Substitutions in a minibinder against HicA

The target is the mRNA interferase HicA from an unclassified Breznakia, and the sequence used may be one domain of the protein.

Target sequence: MPYTPGEMMRLLNRNGFTCIRVRGSHYRFYNKSSKRSVTVPNHSKDLKKGTEHQILKDAGLLHLKK

The site spans a helix, neighboring strands and nearby loops, and mixes basic side chains with hydrophobic surface. The binder is an 89-residue minibinder that meets it mainly through its second and third helices.

Starting binder sequence: MSESERRELIRMYKEQFRELFPDIGKNAREYIKEAREKGESDEDIADYGRMYLQIMRVEREQKFGGPSEELDKLVETMSDEEVLDFFEN

Predicted complex (target, then binder):
């Protein structure tokens, strides 16, 4: 099962990312240590499979993919 | 600050955040409810609340042109119980 947007945001937050901006349904997270940025779209209850993968890849967290 | 002053401050920011950020607050409450239904511990559920408090704090900073030392200190020192009560009641 893919992460929901809320689950993804909590995962990011637990792994050093903090939300620095919200624009509409888009939550932008930043990790100061790694200098990585990702955006989590909160349009629906589920993230699309490709979107989940890209977020985890960009965050450097592919090892946490379910 | 006194306990009564702290409770009043929490109430004030709760009301302000509900007015300013109804959609963010609704999302927070939905994810907290889902986590309770899944049987997560209060500690893990409060993690959602703390994350959303920080999100709304940052959005408030952008709206008012800067941080509030008072709000920052409050959010940093809230217990799990205070965080959950903020969203659930």
């Amino acid at each position: 099962m893919p992460y929901t947007p809320g689950e993804m945001m909590r995962l990011l937050n637990r792994n050093g990312f903090t939300c620095i901006r919200v624009r509409g349904s888009h939550y932008r997270f930043y990790n100061k240590s790694s200098k990585r940025s990702v955006t989590v779209p909160n349009h629906s209850k589920d993230l699309k499979k490709g979107t989940e993968h890209q977020i985890l890849k960009d965050a450097g967290l592919l090892h946490l993919k379910k | 600050m006194s306990e009564s002053e702290r409770r009043e401050l929490i109430r004030m920011y709760k009301e302000q955040f509900r007015e300013l950020f109804p959609d963010i607050g609704k999302n927070a409450r939905e994810y907290i409810k889902e986590a309770r239904e899944k049987g997560e511990s209060d500690e893990d559920i409060a993690d959602y609340g703390r994350m959303y408090l920080q999100i709304m704090r940052v959005e408030r900073e952008q709206k008012f042109g800067g941080p509030s030392e008072e709000l920052d200190k409050l959010v940093e020192t809230m217990s799990d119980e205070e965080v959950l009560d903020f969203f659930e009641n």

All structures and changes in binding described here are computed by a model, with none measured. Each variant is made from the best design so far, called the baseline, and compared with it. Residues belong to the binder unless marked as the target's.

Problem: Q62, in helix 3, hydrogen-bonds to the backbone of target I20. What does Q62E do?

Solution: It is predicted to improve binding and joins the baseline. E62 forms a salt bridge with target R23, and N27 gains a hydrogen bond to target N42. A negative charge probably suits this basic part of the site.

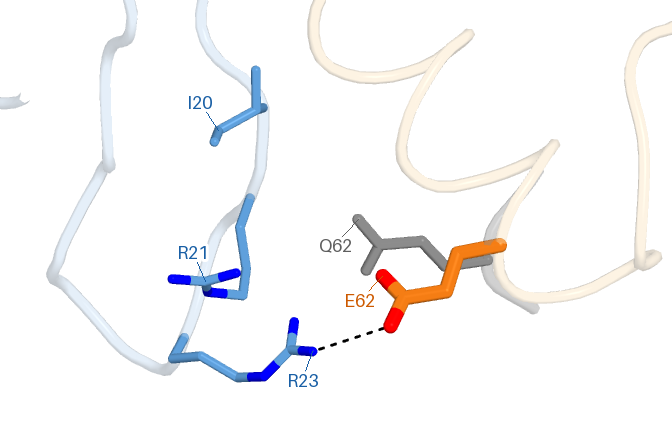
Q62E is shown beside target I20, R21 and R23, with the old side chain gray, the new one orange and target residues blue. Here and below, any dashes link polar atoms that lie close in one sampled model; the text counts only contacts that most of the models share.

Problem: Y31, in helix 2, lies against target G6 and hydrogen-bonds to its backbone. How does Y31L fare?

Solution: The substitution is predicted to be strongly deleterious, and the model cannot place the binder reliably. Glycine leaves the target's backbone exposed, which may favor a flat ring with a hydroxyl. Leucine offers neither.

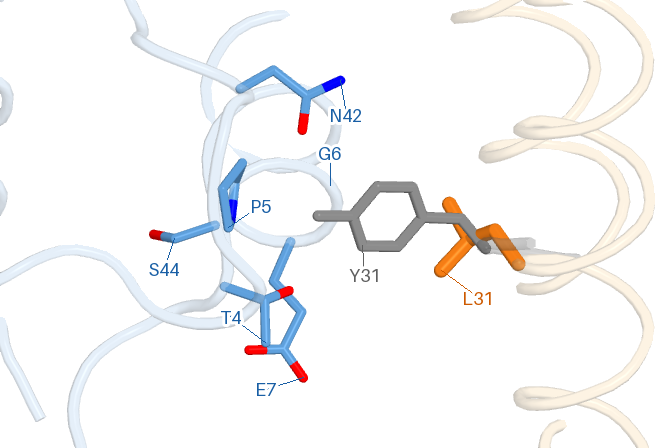
Y31L is shown with target T4, P5, G6 and E7.

Problem: D47, in helix 3, rests against target R14 and forms a salt bridge with it. What follows from D47T?

Solution: The predicted effect is strongly negative. No dependable complex emerges, plausibly because uncharged threonine cannot keep the salt bridge.

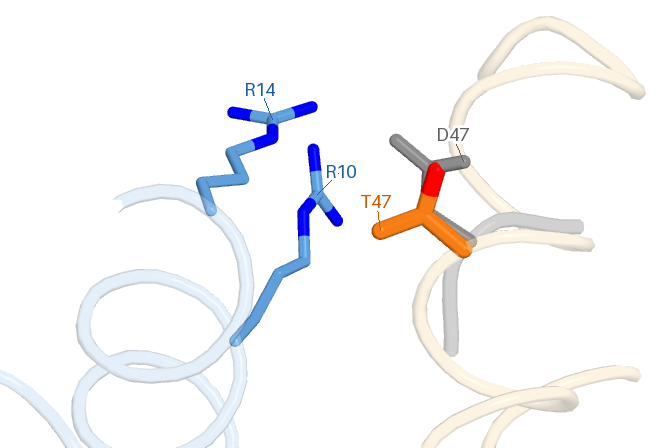
D47T is shown with target R10 and R14.

Problem: Y31I replaces the tyrosine that covers and hydrogen-bonds to target G6. What is the effect?

Solution: This variant is far less likely to bind, by the model, and its placement is uncertain. As with leucine, hydrophobicity alone seems unable to replace the ring and its hydrogen bond.

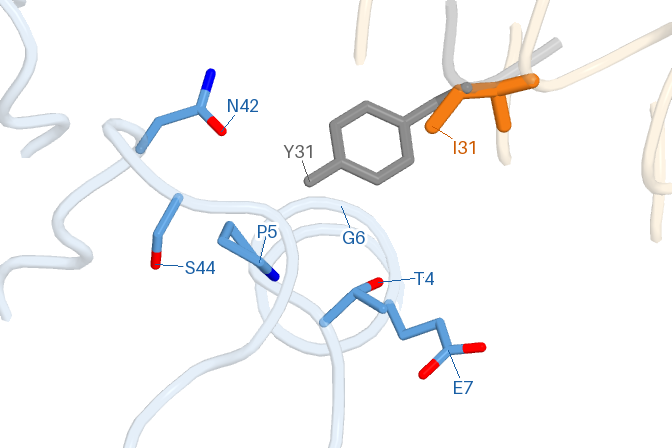
Y31I is shown with target T4, P5, G6 and E7.

Problem: D44, in helix 3, forms a salt bridge with target R14, while its backbone hydrogen-bonds to target R10. What does D44W do?

Solution: It is predicted to be very harmful, leaving no trustworthy binding geometry. Tryptophan removes the charge and may also crowd the two arginines.

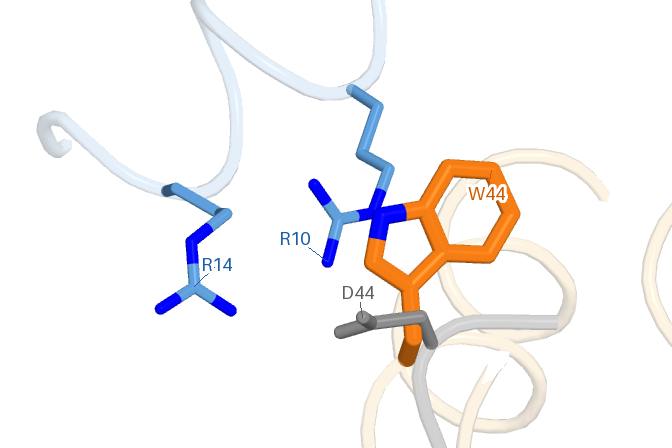
D44W is shown with target R10 and R14.

Problem: Y48, in helix 3, sits against target G6 and R10. How does Y48W compare?

Solution: It is predicted to impair binding severely, and its contacts cannot be assigned. The larger ring may not fit so close to the target's helix.

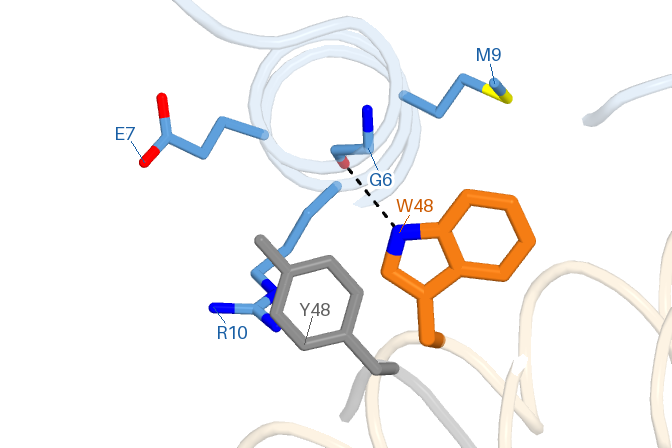
Y48W is shown with target G6, E7, M9 and R10.

Problem: V58, in helix 3, touches target I20 on a strand. What happens with V58L?

Solution: The predicted effect is large and negative, with no settled position for the binder. Compact valine may allow a close approach to the strand that a longer side chain prevents.

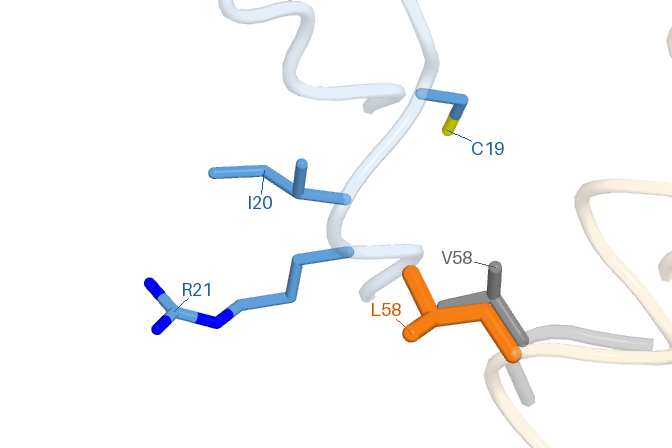
V58L is shown with target C19, I20 and R21.

Problem: V58Y puts an aromatic ring at the same contact with target I20. What is the result?

Solution: It is predicted to be highly deleterious, again without a reliable complex. Both replacements are larger than valine, which suggests that space here is limited.

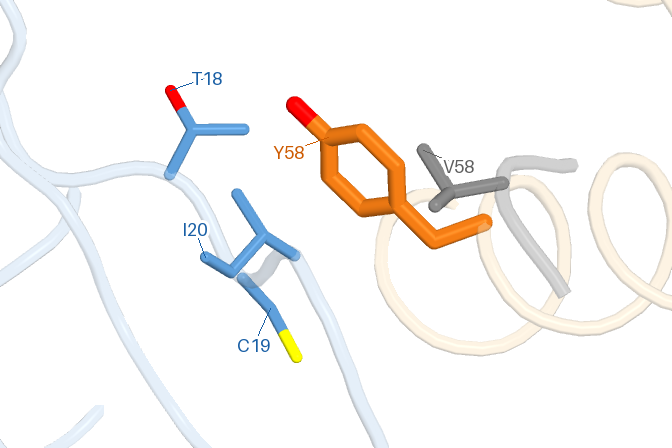
V58Y is shown with target T18, C19 and I20.

Problem: Y31N puts an amide where tyrosine contacts target G6 and its backbone. How does it fare?

Solution: By the model, binding becomes much less likely and the arrangement uncertain. Asparagine can form hydrogen bonds but, like leucine and isoleucine, probably lacks the necessary reach and flat surface.

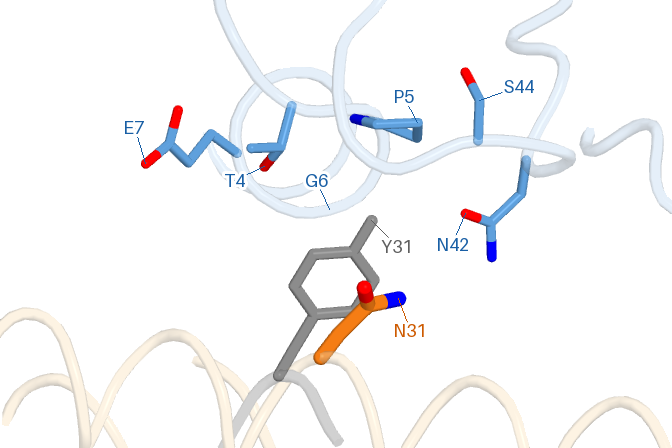
Y31N is shown with target T4, P5, G6 and E7.

Problem: D23, in helix 2, has no consistent contact with the target. What does the charge reversal D23K do?

Solution: It is predicted to be beneficial and is carried forward with Q62E. K23 makes no lasting contact either. Elsewhere, Y31 now touches and hydrogen-bonds to target T4, while I24 loses its contact with target V22 and N27 its hydrogen bond to target N42. These mixed changes do not clearly explain the gain.

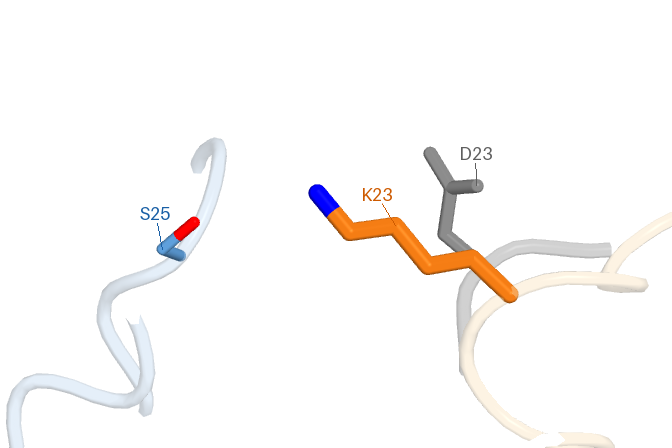
D23K is shown with target S25.

Problem: N27, in helix 2, now only grazes target Y27 and N42. What follows from N27E?

Solution: The substitution is predicted to be neutral, so the baseline keeps N27. E27 hydrogen-bonds to both target residues and leans on target Y27, but Y31 loses its contacts with target T4. The gains and losses may cancel.

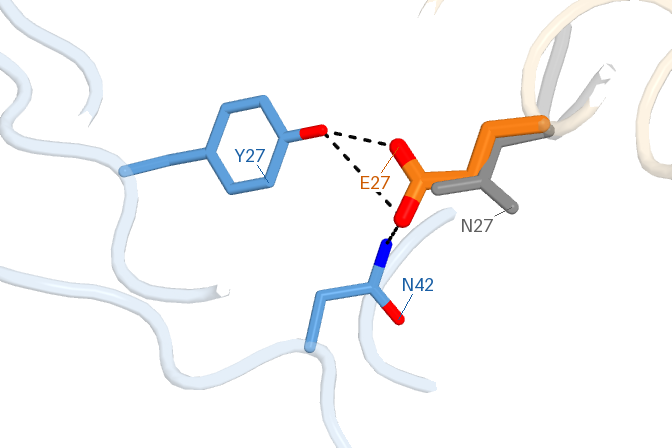
N27E is shown with target Y27 and N42.

Problem: I45, in helix 3, makes no persistent target contact. What is the effect of I45L?

Solution: It is predicted to impair binding greatly, and the model finds no convincing complex. Interface contacts do not explain this, although isoleucine's shape may support the binder's own fold.

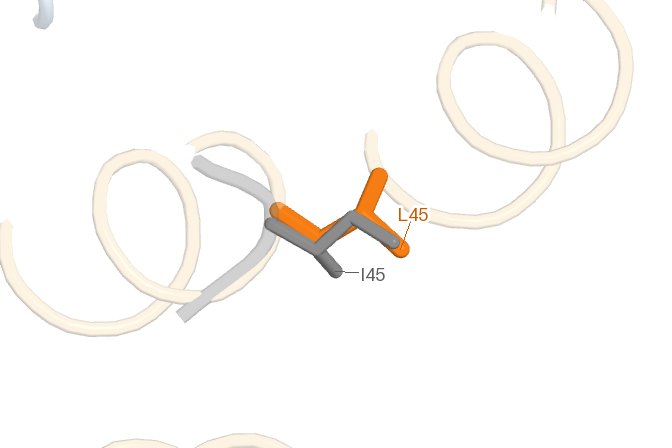
I45L is shown with no target residue close enough to draw.

Problem: E34, in helix 2, lightly brushes target K45. How does E34P fare?

Solution: It is predicted to be very harmful, with the binder's position left unresolved. Proline lacks the backbone hydrogen that a helix relies on, so it probably distorts the segment carrying Y31.

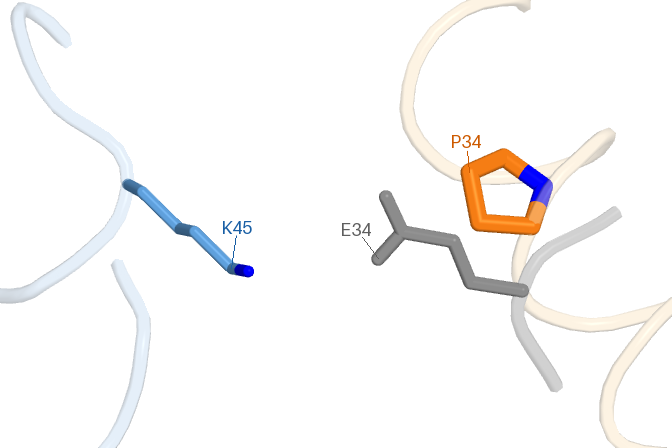
E34P is shown with target K45.

Problem: M51, in helix 3, lies against M9, R10 and N13 of the target's helix. What does M51V do?

Solution: The predicted effect is strongly positive, and M51V joins the baseline. V51 contacts target M9 and F29. In addition, Y52 meets target M9, Y48 meets target E7, and N27 regains its hydrogen bond to target N42. K38 loses its salt bridge with target E7, and E59 its hydrogen bond to the backbone of target V22. The shorter side chain likely lets helix 3 settle more snugly onto the hydrophobic patch.

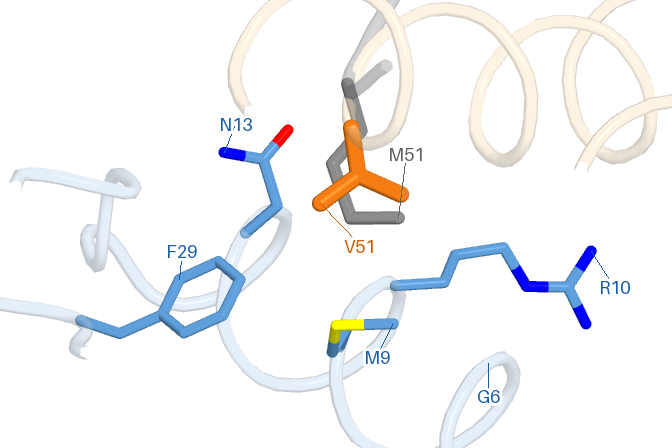
M51V is shown with target M9, R10, N13 and F29.

Problem: Y48 now touches target G6, E7 and R10, and hydrogen-bonds to that arginine. What happens with Y48D?

Solution: The variant is predicted to be far less likely to bind, and no clear interface emerges. Aspartate could in principle pair with arginine, but it gives up the ring's broad contact. Together with Y48W, this suggests that tyrosine's particular size and shape matter.

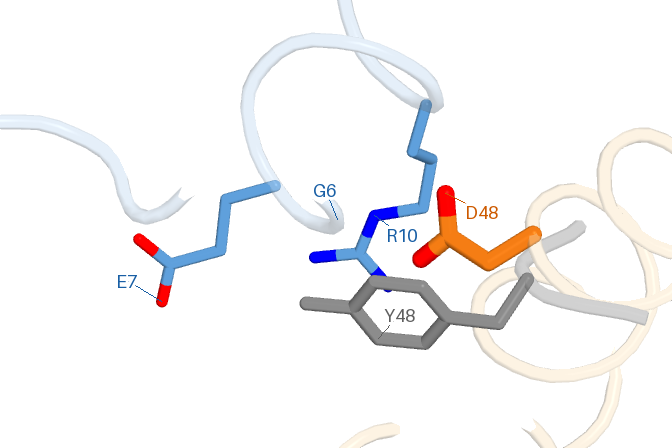
Y48D is laid onto the baseline's pose beside target G6, E7 and R10.

Problem: I55, in helix 3, nestles against target M9, C19 and Y27. What is the effect of I55T?

Solution: It is predicted to be strongly deleterious, with no reliable placement. Smaller, polar threonine probably underfills this hydrophobic patch and buries a hydroxyl there.

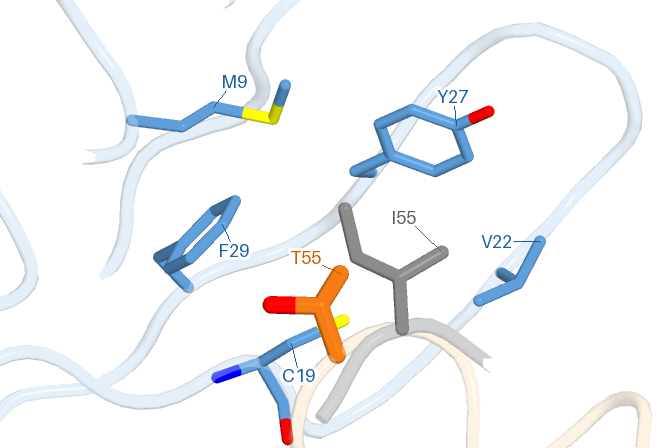
I55T is laid onto the baseline's pose beside target M9, C19, V22, Y27 and F29.

The best design overall is D23K + M51V + Q62E. It is predicted to bind far better than the starting design, and the model is confident of its interface.

Final binder sequence: MSESERRELIRMYKEQFRELFPKIGKNAREYIKEAREKGESDEDIADYGRVYLQIMRVEREEKFGGPSEELDKLVETMSDEEVLDFFEN

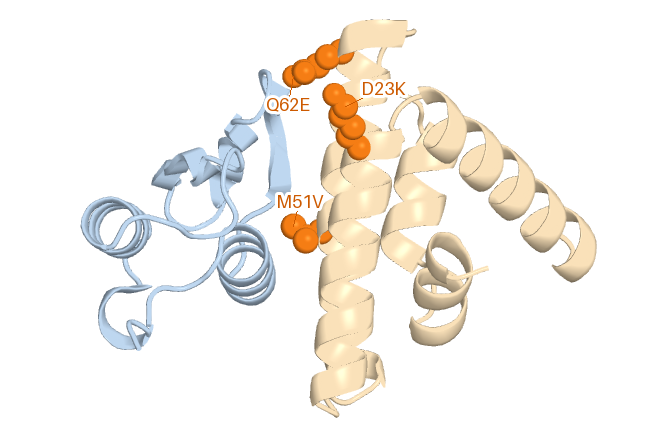
The final complex is shown with the target pale blue, the binder pale orange and the side chains that differ from the start as orange spheres.

The predictions favor a binder with compact hydrophobic side chains along helix 3: V51 against target M9 and F29, I55 against target M9, C19 and Y27, and V58 along the target strand from C19 to V22. They favor tyrosine at positions 31 and 48, where rings cover the area around target G6 and add hydrogen bonds. Acidic residues suit the surrounding arginines, with E40 pairing with target R10, and D44 and D47 with target R14. E62 is also favored, although in the final complex it lies against target R21 and hydrogen-bonds to the backbone of target V22 instead of pairing with target R23.

Away from direct contact, the model prefers K23 to aspartate and I45 to leucine, for reasons that remain unclear. The predictions argue against extra bulk at positions 51 and 58, a smaller polar residue at 55, replacing the tyrosines at 31 and 48, removing the acids at 44 and 47, and placing proline at 34 within helix 2.